Student: The target is Costars family protein ABRACL: MNVDHEVKLLVEEIHRLGSKNADGKLSVKFGVLFQDDKCANLFEALVGTLKAAKRRKIITYSGELLLQGVHDDVDIILLQD

The starting antibody Fv, numbered sequentially along each chain, is: VH: QVQLQESGPGLVKPSETLSLTCTVSGFDMDFYTWHWVRQAPGKGLEWLGVIVNVDFAAYNTPFTSRLTISVDTSKNQFSLKLSSVTAADTAVYYCARLAKRALDHWGQGTLVTVSS VL: EIVLTQSPDFQSVTPKEKVTITCRASQSVSKNLHWYQQKPDQSPKLLIKHASELQSGIPSRFSGSGSGTDFTLTINSLEAEDAATYYCQQSLGGPLTFGQGTKLEIK

In silico complex, binder last:
Amino acid sequence: MNVDHEVKLLVEEIHRLGSKNADGKLSVKFGVLFQDDKCANLFEALVGTLKAAKRRKIITYSGELLLQGVHDDVDIILLQD
Amino acid sequence: QVQLQESGPGLVKPSETLSLTCTVSGFDMDFYTWHWVRQAPGKGLEWLGVIVNVDFAAYNTPFTSRLTISVDTSKNQFSLKLSSVTAADTAVYYCARLAKRALDHWGQGTLVTVSS
Amino acid sequence: EIVLTQSPDFQSVTPKEKVTITCRASQSVSKNLHWYQQKPDQSPKLLIKHASELQSGIPSRFSGSGSGTDFTLTINSLEAEDAATYYCQQSLGGPLTFGQGTKLEIK
């Protein structure tokens, strides 16, 4: 597993699936990423990639956890690039 | 090569707590989610729950009051505790890893019998 | 919760036959449907993920198809070693759920 590569893919998918929020930053719902067929094939563990990207300050989202069916409405916000 | 192995007592008395540990080798546990599945003799597979990280686990509805799943990433282990067991909890218990939304690696399973 | 119903529950089959097993979901799971093989006294083994993607190391006689609510596992030319119970499993909805299983026996 190459976490650096998956984080780069995540940024690309946020550009593809996201839209600008009120602050002008790209944002996408967790549920949109999770339900997307391309993302399902790209990521070994989407939640793991999201946690790594947040820790690196590439993205942010509220809360500490992302679980399918529970956190589908959580915004994933791109902070860099 | 991911390997998962369940361990714990094979016999548990009614009303006591069933306790199992899964040891994971070959991977950093923090990146994946880790699951418990059981199978009563002659029956199908039943998903019990998942551990996402040290602060969050989710459980199948019938087990929410009795089941605790925890993780110790420093030991590459995650554990199951099921309280107040009855004969209905007799089953083979499997630990498993979720990757690309499928359970791609499973332990060999351990039979736990609930009997006096 | 999303209920998965397999058909048939049991099938007695002859080697080299084409075998088809179906799984129906109570609501759409898109392509989040996976298939497992379980031989007696063994743990389940992932065969197919995402409805149709063959897992590494699985023989090409196994294939999967479907999307939404209706899914099929096909064994194109059955081998004796394929005698097992087969389970579908969905990973879209809250609790992960399995079908009730389909047992294949060799005649």

All structures and binding outcomes here are predictions, with no measurements behind them.

What does heavy-chain V52W do?

Tutor: Predicted affinity is far lower than for the starting design, our reference. Val52 lightly contacts target Val47, Lys51 and Leu65 through Leu67, while the variant has no reliable binding pose. Tryptophan is probably too bulky for that space.

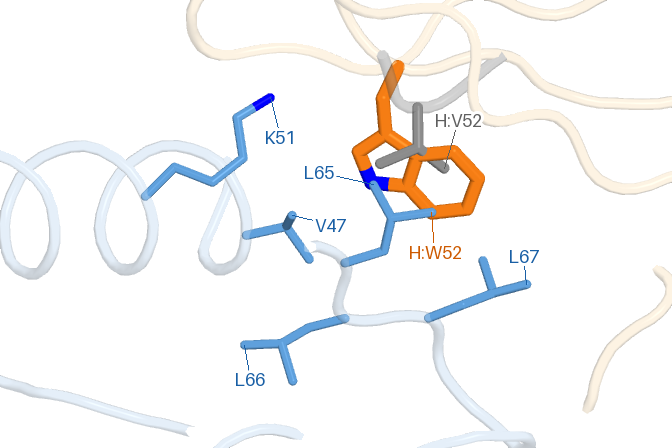
Heavy-chain V52W is overlaid on the reference pose, with the old side chain gray, the new one orange, and target residues including Val47, Lys51 and Leu65 blue. Each close-up shows one of several predicted models, with close polar atoms joined by dashes; only those that persist from model to model count as bonds in the text.

Student: And heavy-chain A99Y?

Tutor: It also lowers predicted affinity sharply. Ala99 only grazes target Glu44, and the tyrosine variant cannot be placed with confidence. There may be no room for a ring.

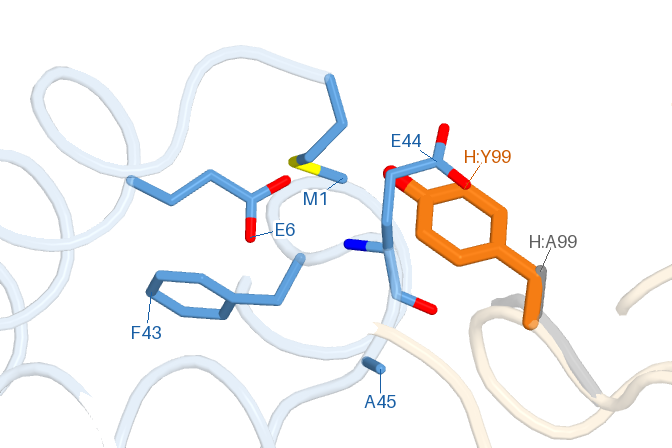
Heavy-chain A99Y is overlaid on the reference pose near target Phe43, Glu44 and Ala45.

Student: What about heavy-chain Y32R?

Tutor: Predicted affinity is much lower. Tyr32 rests against target Glu44 and Ala45. Arginine could in principle pair with the glutamate, but no convincing complex emerges, suggesting that charge cannot replace tyrosine's fit.

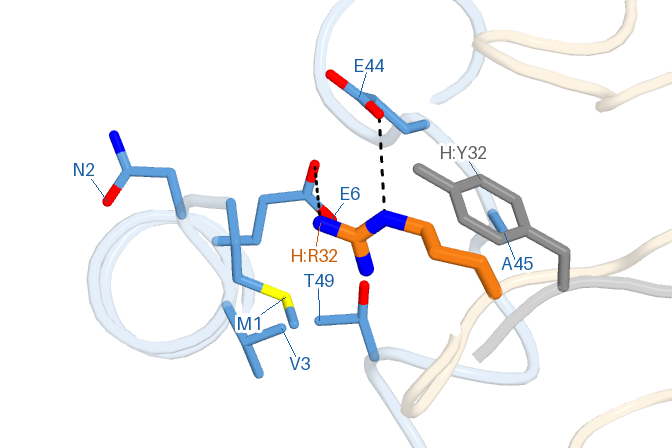
Heavy-chain Y32R is shown with target Glu6, Glu44 and Ala45.

Student: How does heavy-chain F31L fare with light-chain E53M?

Tutor: The pair gives far lower predicted affinity and an uncertain pose. Heavy-chain Phe31 lies across target Met1, Val3, Ala45, Gly48 and Thr49, whereas light-chain Glu53 just brushes target Asn41. Losing the ring is the likelier cause, though neither swap is tested alone.

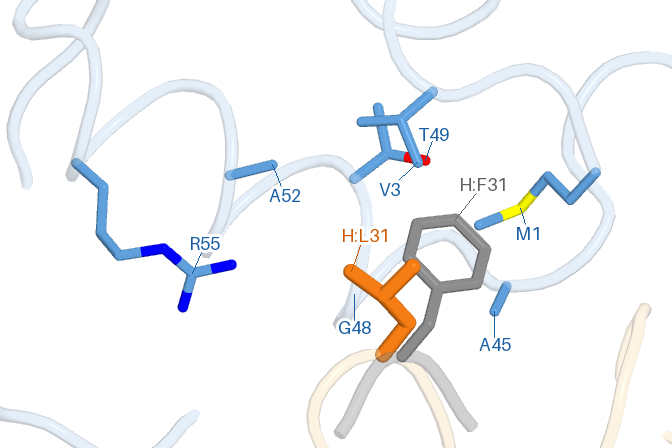
Heavy-chain F31L is shown with target Val3, Ala45, Gly48 and Thr49.

Student: And heavy-chain F31V/F56W?

Tutor: Again predicted affinity is far lower, with no dependable pose. Valine may cover too little of the helical surface beneath Phe31, or tryptophan may fit poorly where Phe56 meets target Leu65, Leu67 and His71.

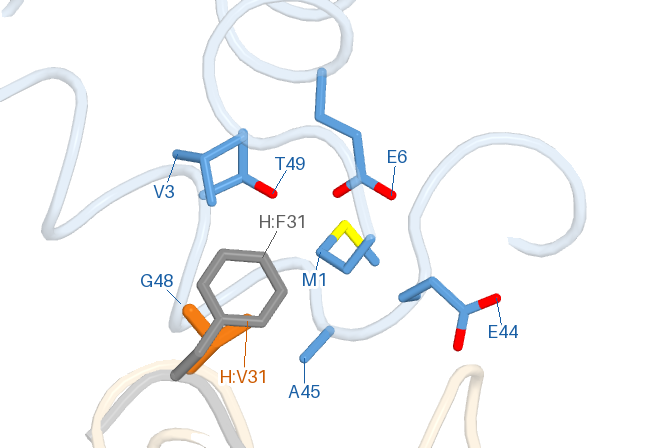
Heavy-chain F31V is overlaid on the reference pose near target Val3, Ala45 and Gly48.

Student: What happens with light-chain S30N?

Tutor: Predicted affinity is about the same. Serine's hydrogen bond to target Asp37 gives way to a glancing contact with Gln35, while heavy-chain Val50 gains packing against target Leu67. That bond seems dispensable, or its loss is offset. The reference stays.

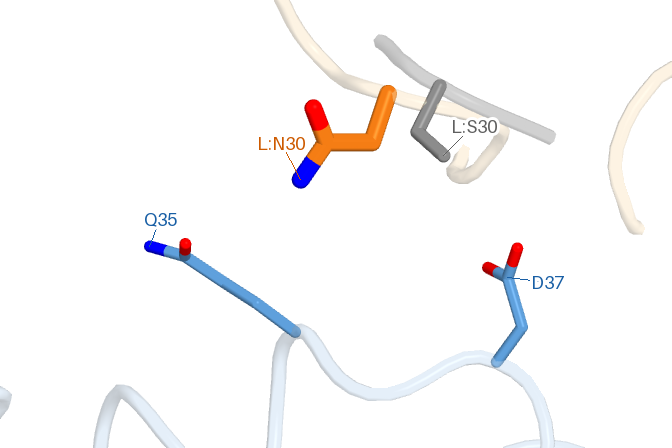
Light-chain S30N is shown with target Gln35 and Asp37.

Student: What about heavy-chain Y32H?

Tutor: Much lower predicted affinity follows, and the pose is unresolved. Histidine's smaller, more polar ring presumably cannot reproduce tyrosine's fit against target Glu44 and Ala45.

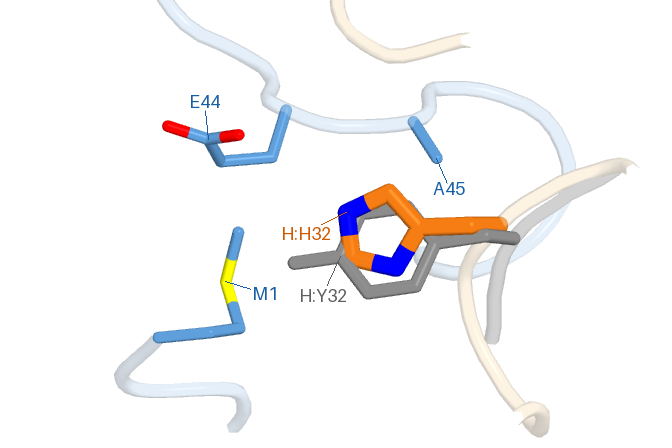
Heavy-chain Y32H is overlaid on the reference pose near target Met1, Glu44 and Ala45.

Student: And heavy-chain K100N/R101F?

Tutor: Predicted affinity drops steeply. Lys100 hydrogen-bonds to the backbone of target Asn41 and lies against Glu44, their backbones also bonding. Arg101 bonds to the backbone of target Phe34 and presses against Phe34 and Ala40. The variant has no trustworthy pose, and the swaps' effects cannot be separated.

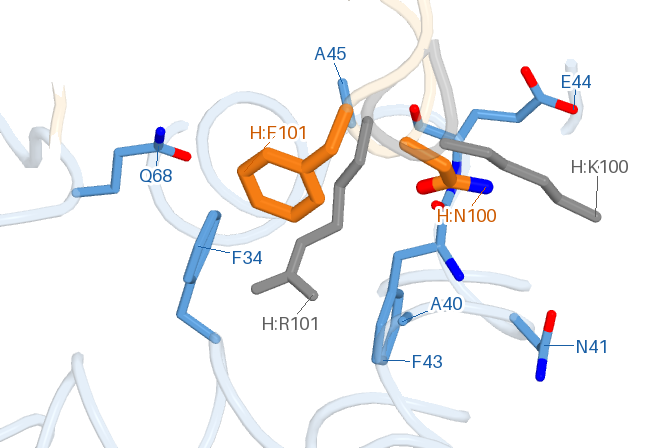
Heavy-chain K100N/R101F is overlaid on the reference pose near target Phe34, Ala40, Asn41 and Glu44.

Student: What does heavy-chain K100G do alone?

Tutor: It makes predicted affinity far lower, leaving no reliable pose. Glycine can still form backbone bonds, but it is more flexible and has no side chain. Lysine's long reach along target Glu44 toward Asn41 probably matters.

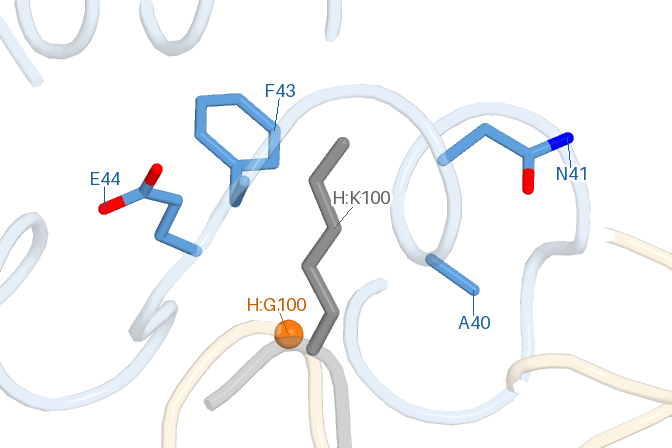
Heavy-chain K100G is shown with target Asn41, Phe43 and Glu44.

Student: And heavy-chain Y32F?

Tutor: Predicted affinity is far lower, and the pose uncertain. Only the hydroxyl is removed, which implies that it matters. Yet Tyr32 shows only packing with the target in the reference, so its contacts do not explain the loss.

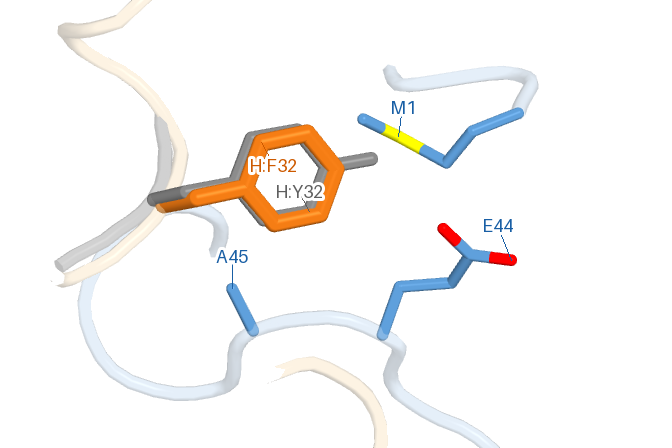
Heavy-chain Y32F is shown with target Met1, Glu44 and Ala45.

Student: How about heavy-chain V52L/F56V?

Tutor: Predicted affinity is essentially unchanged, so the reference stands. Leu52 settles against target Leu65 and makes a backbone hydrogen bond to Lys51. Val56 keeps contact with target Leu65 but trades Leu67 and His71 for Glu64. Heavy-chain Arg101 also gains a bond to the backbone of target Leu33. Enlarging one hydrophobic residue may balance shrinking the other.

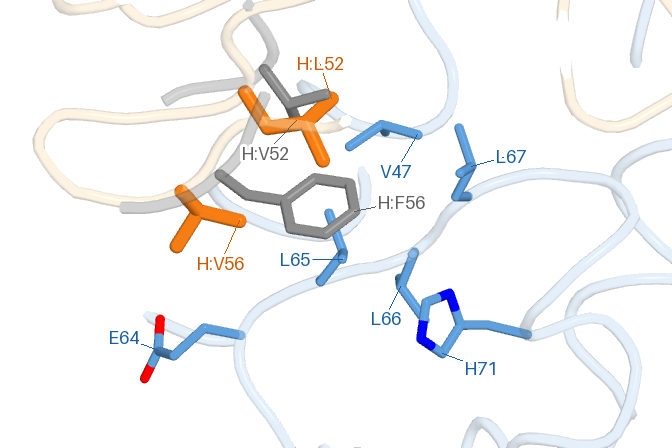
Heavy-chain V52L/F56V is shown with target Glu64, Leu65, Leu67 and His71.

Student: What does light-chain S91T do?

Tutor: It lowers predicted affinity. Ser91 makes a backbone hydrogen bond to target Gln68, and the variant cannot be placed reliably. Threonine has the same backbone, so its extra methyl group may crowd the loop.

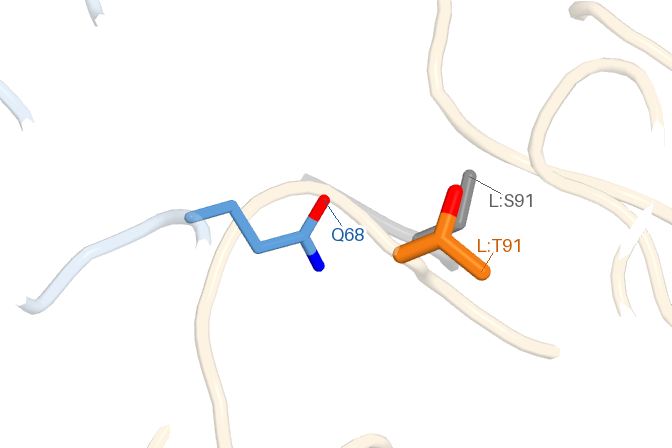
Light-chain S91T is shown with target Gln68.

Student: And heavy-chain Y32T/A58V?

Tutor: Predicted affinity is much lower, with no convincing complex. Threonine removes the ring beside target Glu44 and Ala45, and valine adds bulk where Ala58 meets target Leu67. The other Tyr32 swaps make threonine suspect, but valine could contribute.

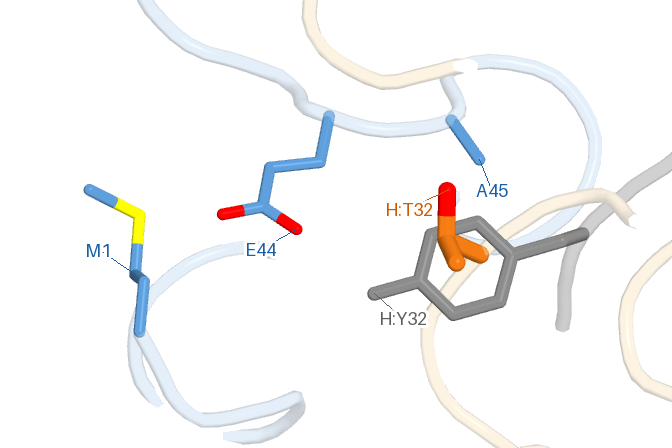
Heavy-chain Y32T is shown with target Met1, Glu44 and Ala45.

Student: What about light-chain G94Y?

Tutor: Predicted affinity is higher, and this variant becomes the reference. Glycine scarcely reaches target Gln68, whereas tyrosine lies against both Leu67 and Gln68, plausibly burying more of that loop. Heavy-chain Tyr32 gains a hydrogen bond to target Glu44. Light-chain Leu92 gains a backbone bond to target Gln68 but loses its packing with Phe34.

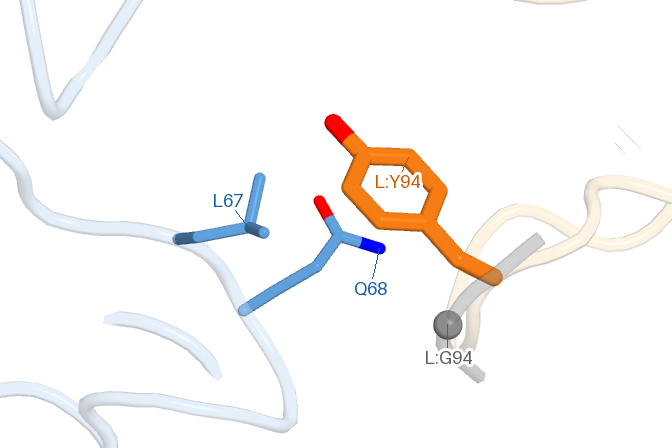
Light-chain G94Y is shown with target Leu67 and Gln68.

Student: How does heavy-chain N53D fare with light-chain L92N?

Tutor: Together they give far higher predicted affinity, and both enter the reference. Heavy-chain Asn53 only skims target Glu64 and Leu65, but aspartate sits against Lys51 and forms salt bridges with Lys51 and Arg55. That attraction may outweigh repulsion from nearby target Glu64. Light-chain Asn92 hydrogen-bonds to target Gln35, replacing leucine's backbone bond to Gln68.

Elsewhere, heavy-chain Val52 gains a backbone bond to target Lys51, and heavy-chain Phe56 shifts from target Leu67 to Glu64. Light-chain Asn32 now meets target Phe34, while light-chain Ser30 loses its bond to target Asp37. Neither swap can take the credit alone.

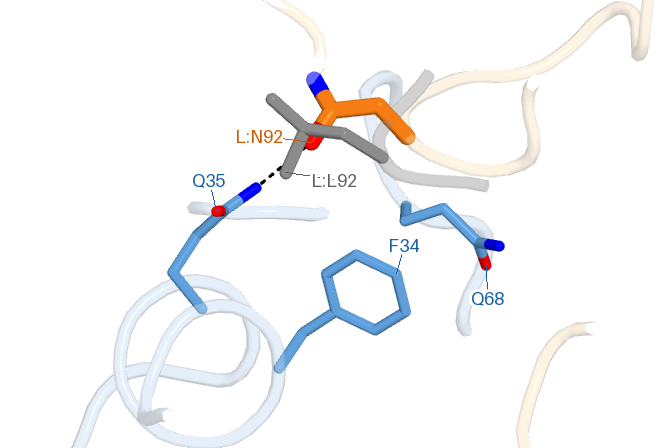
Light-chain L92N is shown with target Phe34, Gln35 and Gln68.

Student: And light-chain G93E/Y94N?

Tutor: Predicted affinity falls far below the reference, so neither is kept. Glu93, like glycine, hardly contacts target Gln68 and Gly69. Asn94 retains the backbone bond that Tyr94 now makes with target Gln68, but loses the packing against Leu67 and Gln68. That points to the missing ring, although replacing glycine could also strain the loop.

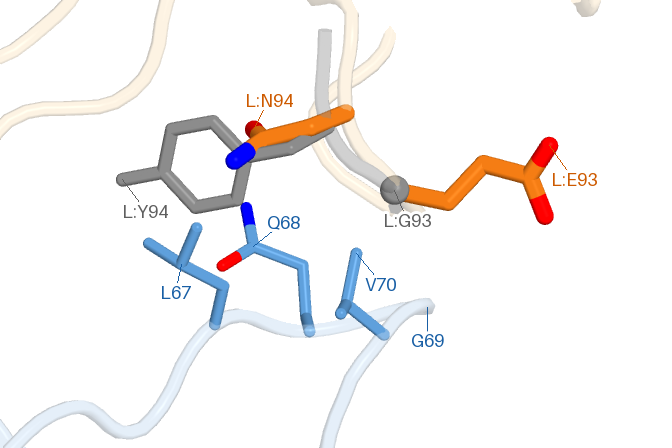
Light-chain G93E/Y94N is shown with target Leu67, Gln68, Gly69 and Val70.

Student: What does heavy-chain R101N do?

Tutor: It raises predicted affinity and is carried forward. Asparagine gives up arginine's bond to the backbone of target Phe34 and its contact with Ala40, but stays against Phe34 and hydrogen-bonds to Gln68. A short, neutral amide may fit better between those residues.

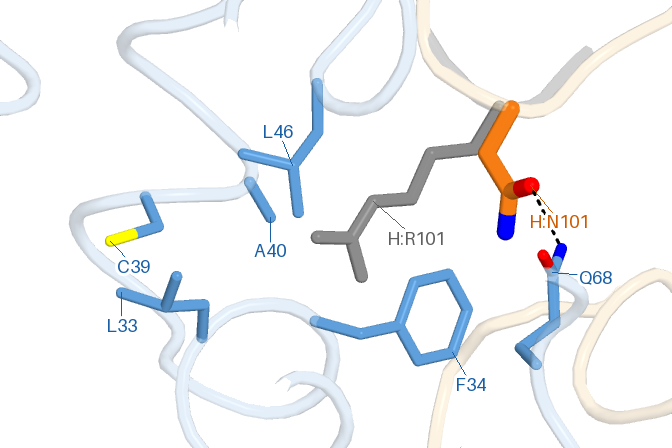
Heavy-chain R101N is shown with target Phe34, Ala40 and Gln68.

Student: Which variant ranks highest overall?

Tutor: The one with heavy-chain N53D/R101N and light-chain L92N/G94Y, whose predicted affinity is far higher than the starting design's and whose interface is modelled confidently.

Its sequence is: VH: QVQLQESGPGLVKPSETLSLTCTVSGFDMDFYTWHWVRQAPGKGLEWLGVIVDVDFAAYNTPFTSRLTISVDTSKNQFSLKLSSVTAADTAVYYCARLAKNALDHWGQGTLVTVSS VL: EIVLTQSPDFQSVTPKEKVTITCRASQSVSKNLHWYQQKPDQSPKLLIKHASELQSGIPSRFSGSGSGTDFTLTINSLEAEDAATYYCQQSNGYPLTFGQGTKLEIK

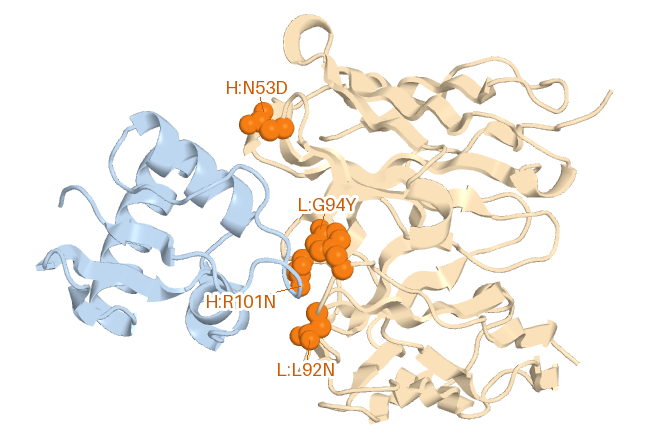
The final complex shows the target in pale blue and the binder in pale orange, with side chains that differ from the start as orange spheres.

Student: So what does this target want from a binder?

Tutor: On the heavy chain, the predictions favor Phe31 over the target helix around Gly48, with Tyr32 and Lys100 against target Glu44. They favor a moderately sized hydrophobic residue at heavy-chain position 52 beside target Leu65, and a short amide at 101 between target Phe34 and Gln68. On the light chain, they favor Ser91 and aromatic Tyr94 along the target loop holding Leu67 and Gln68. Acidic heavy-chain Asp53 facing target Lys51 and polar light-chain Asn92 facing target Gln35 are supported as a pair.

The predictions argue against large rings at heavy-chain positions 52 and 99, removing the heavy-chain Lys100 side chain, threonine at light-chain position 91, and replacing heavy-chain Tyr32, even with phenylalanine. Losing the ring of heavy-chain Phe31 or light-chain Tyr94 also looks unfavorable, though that evidence comes from paired swaps.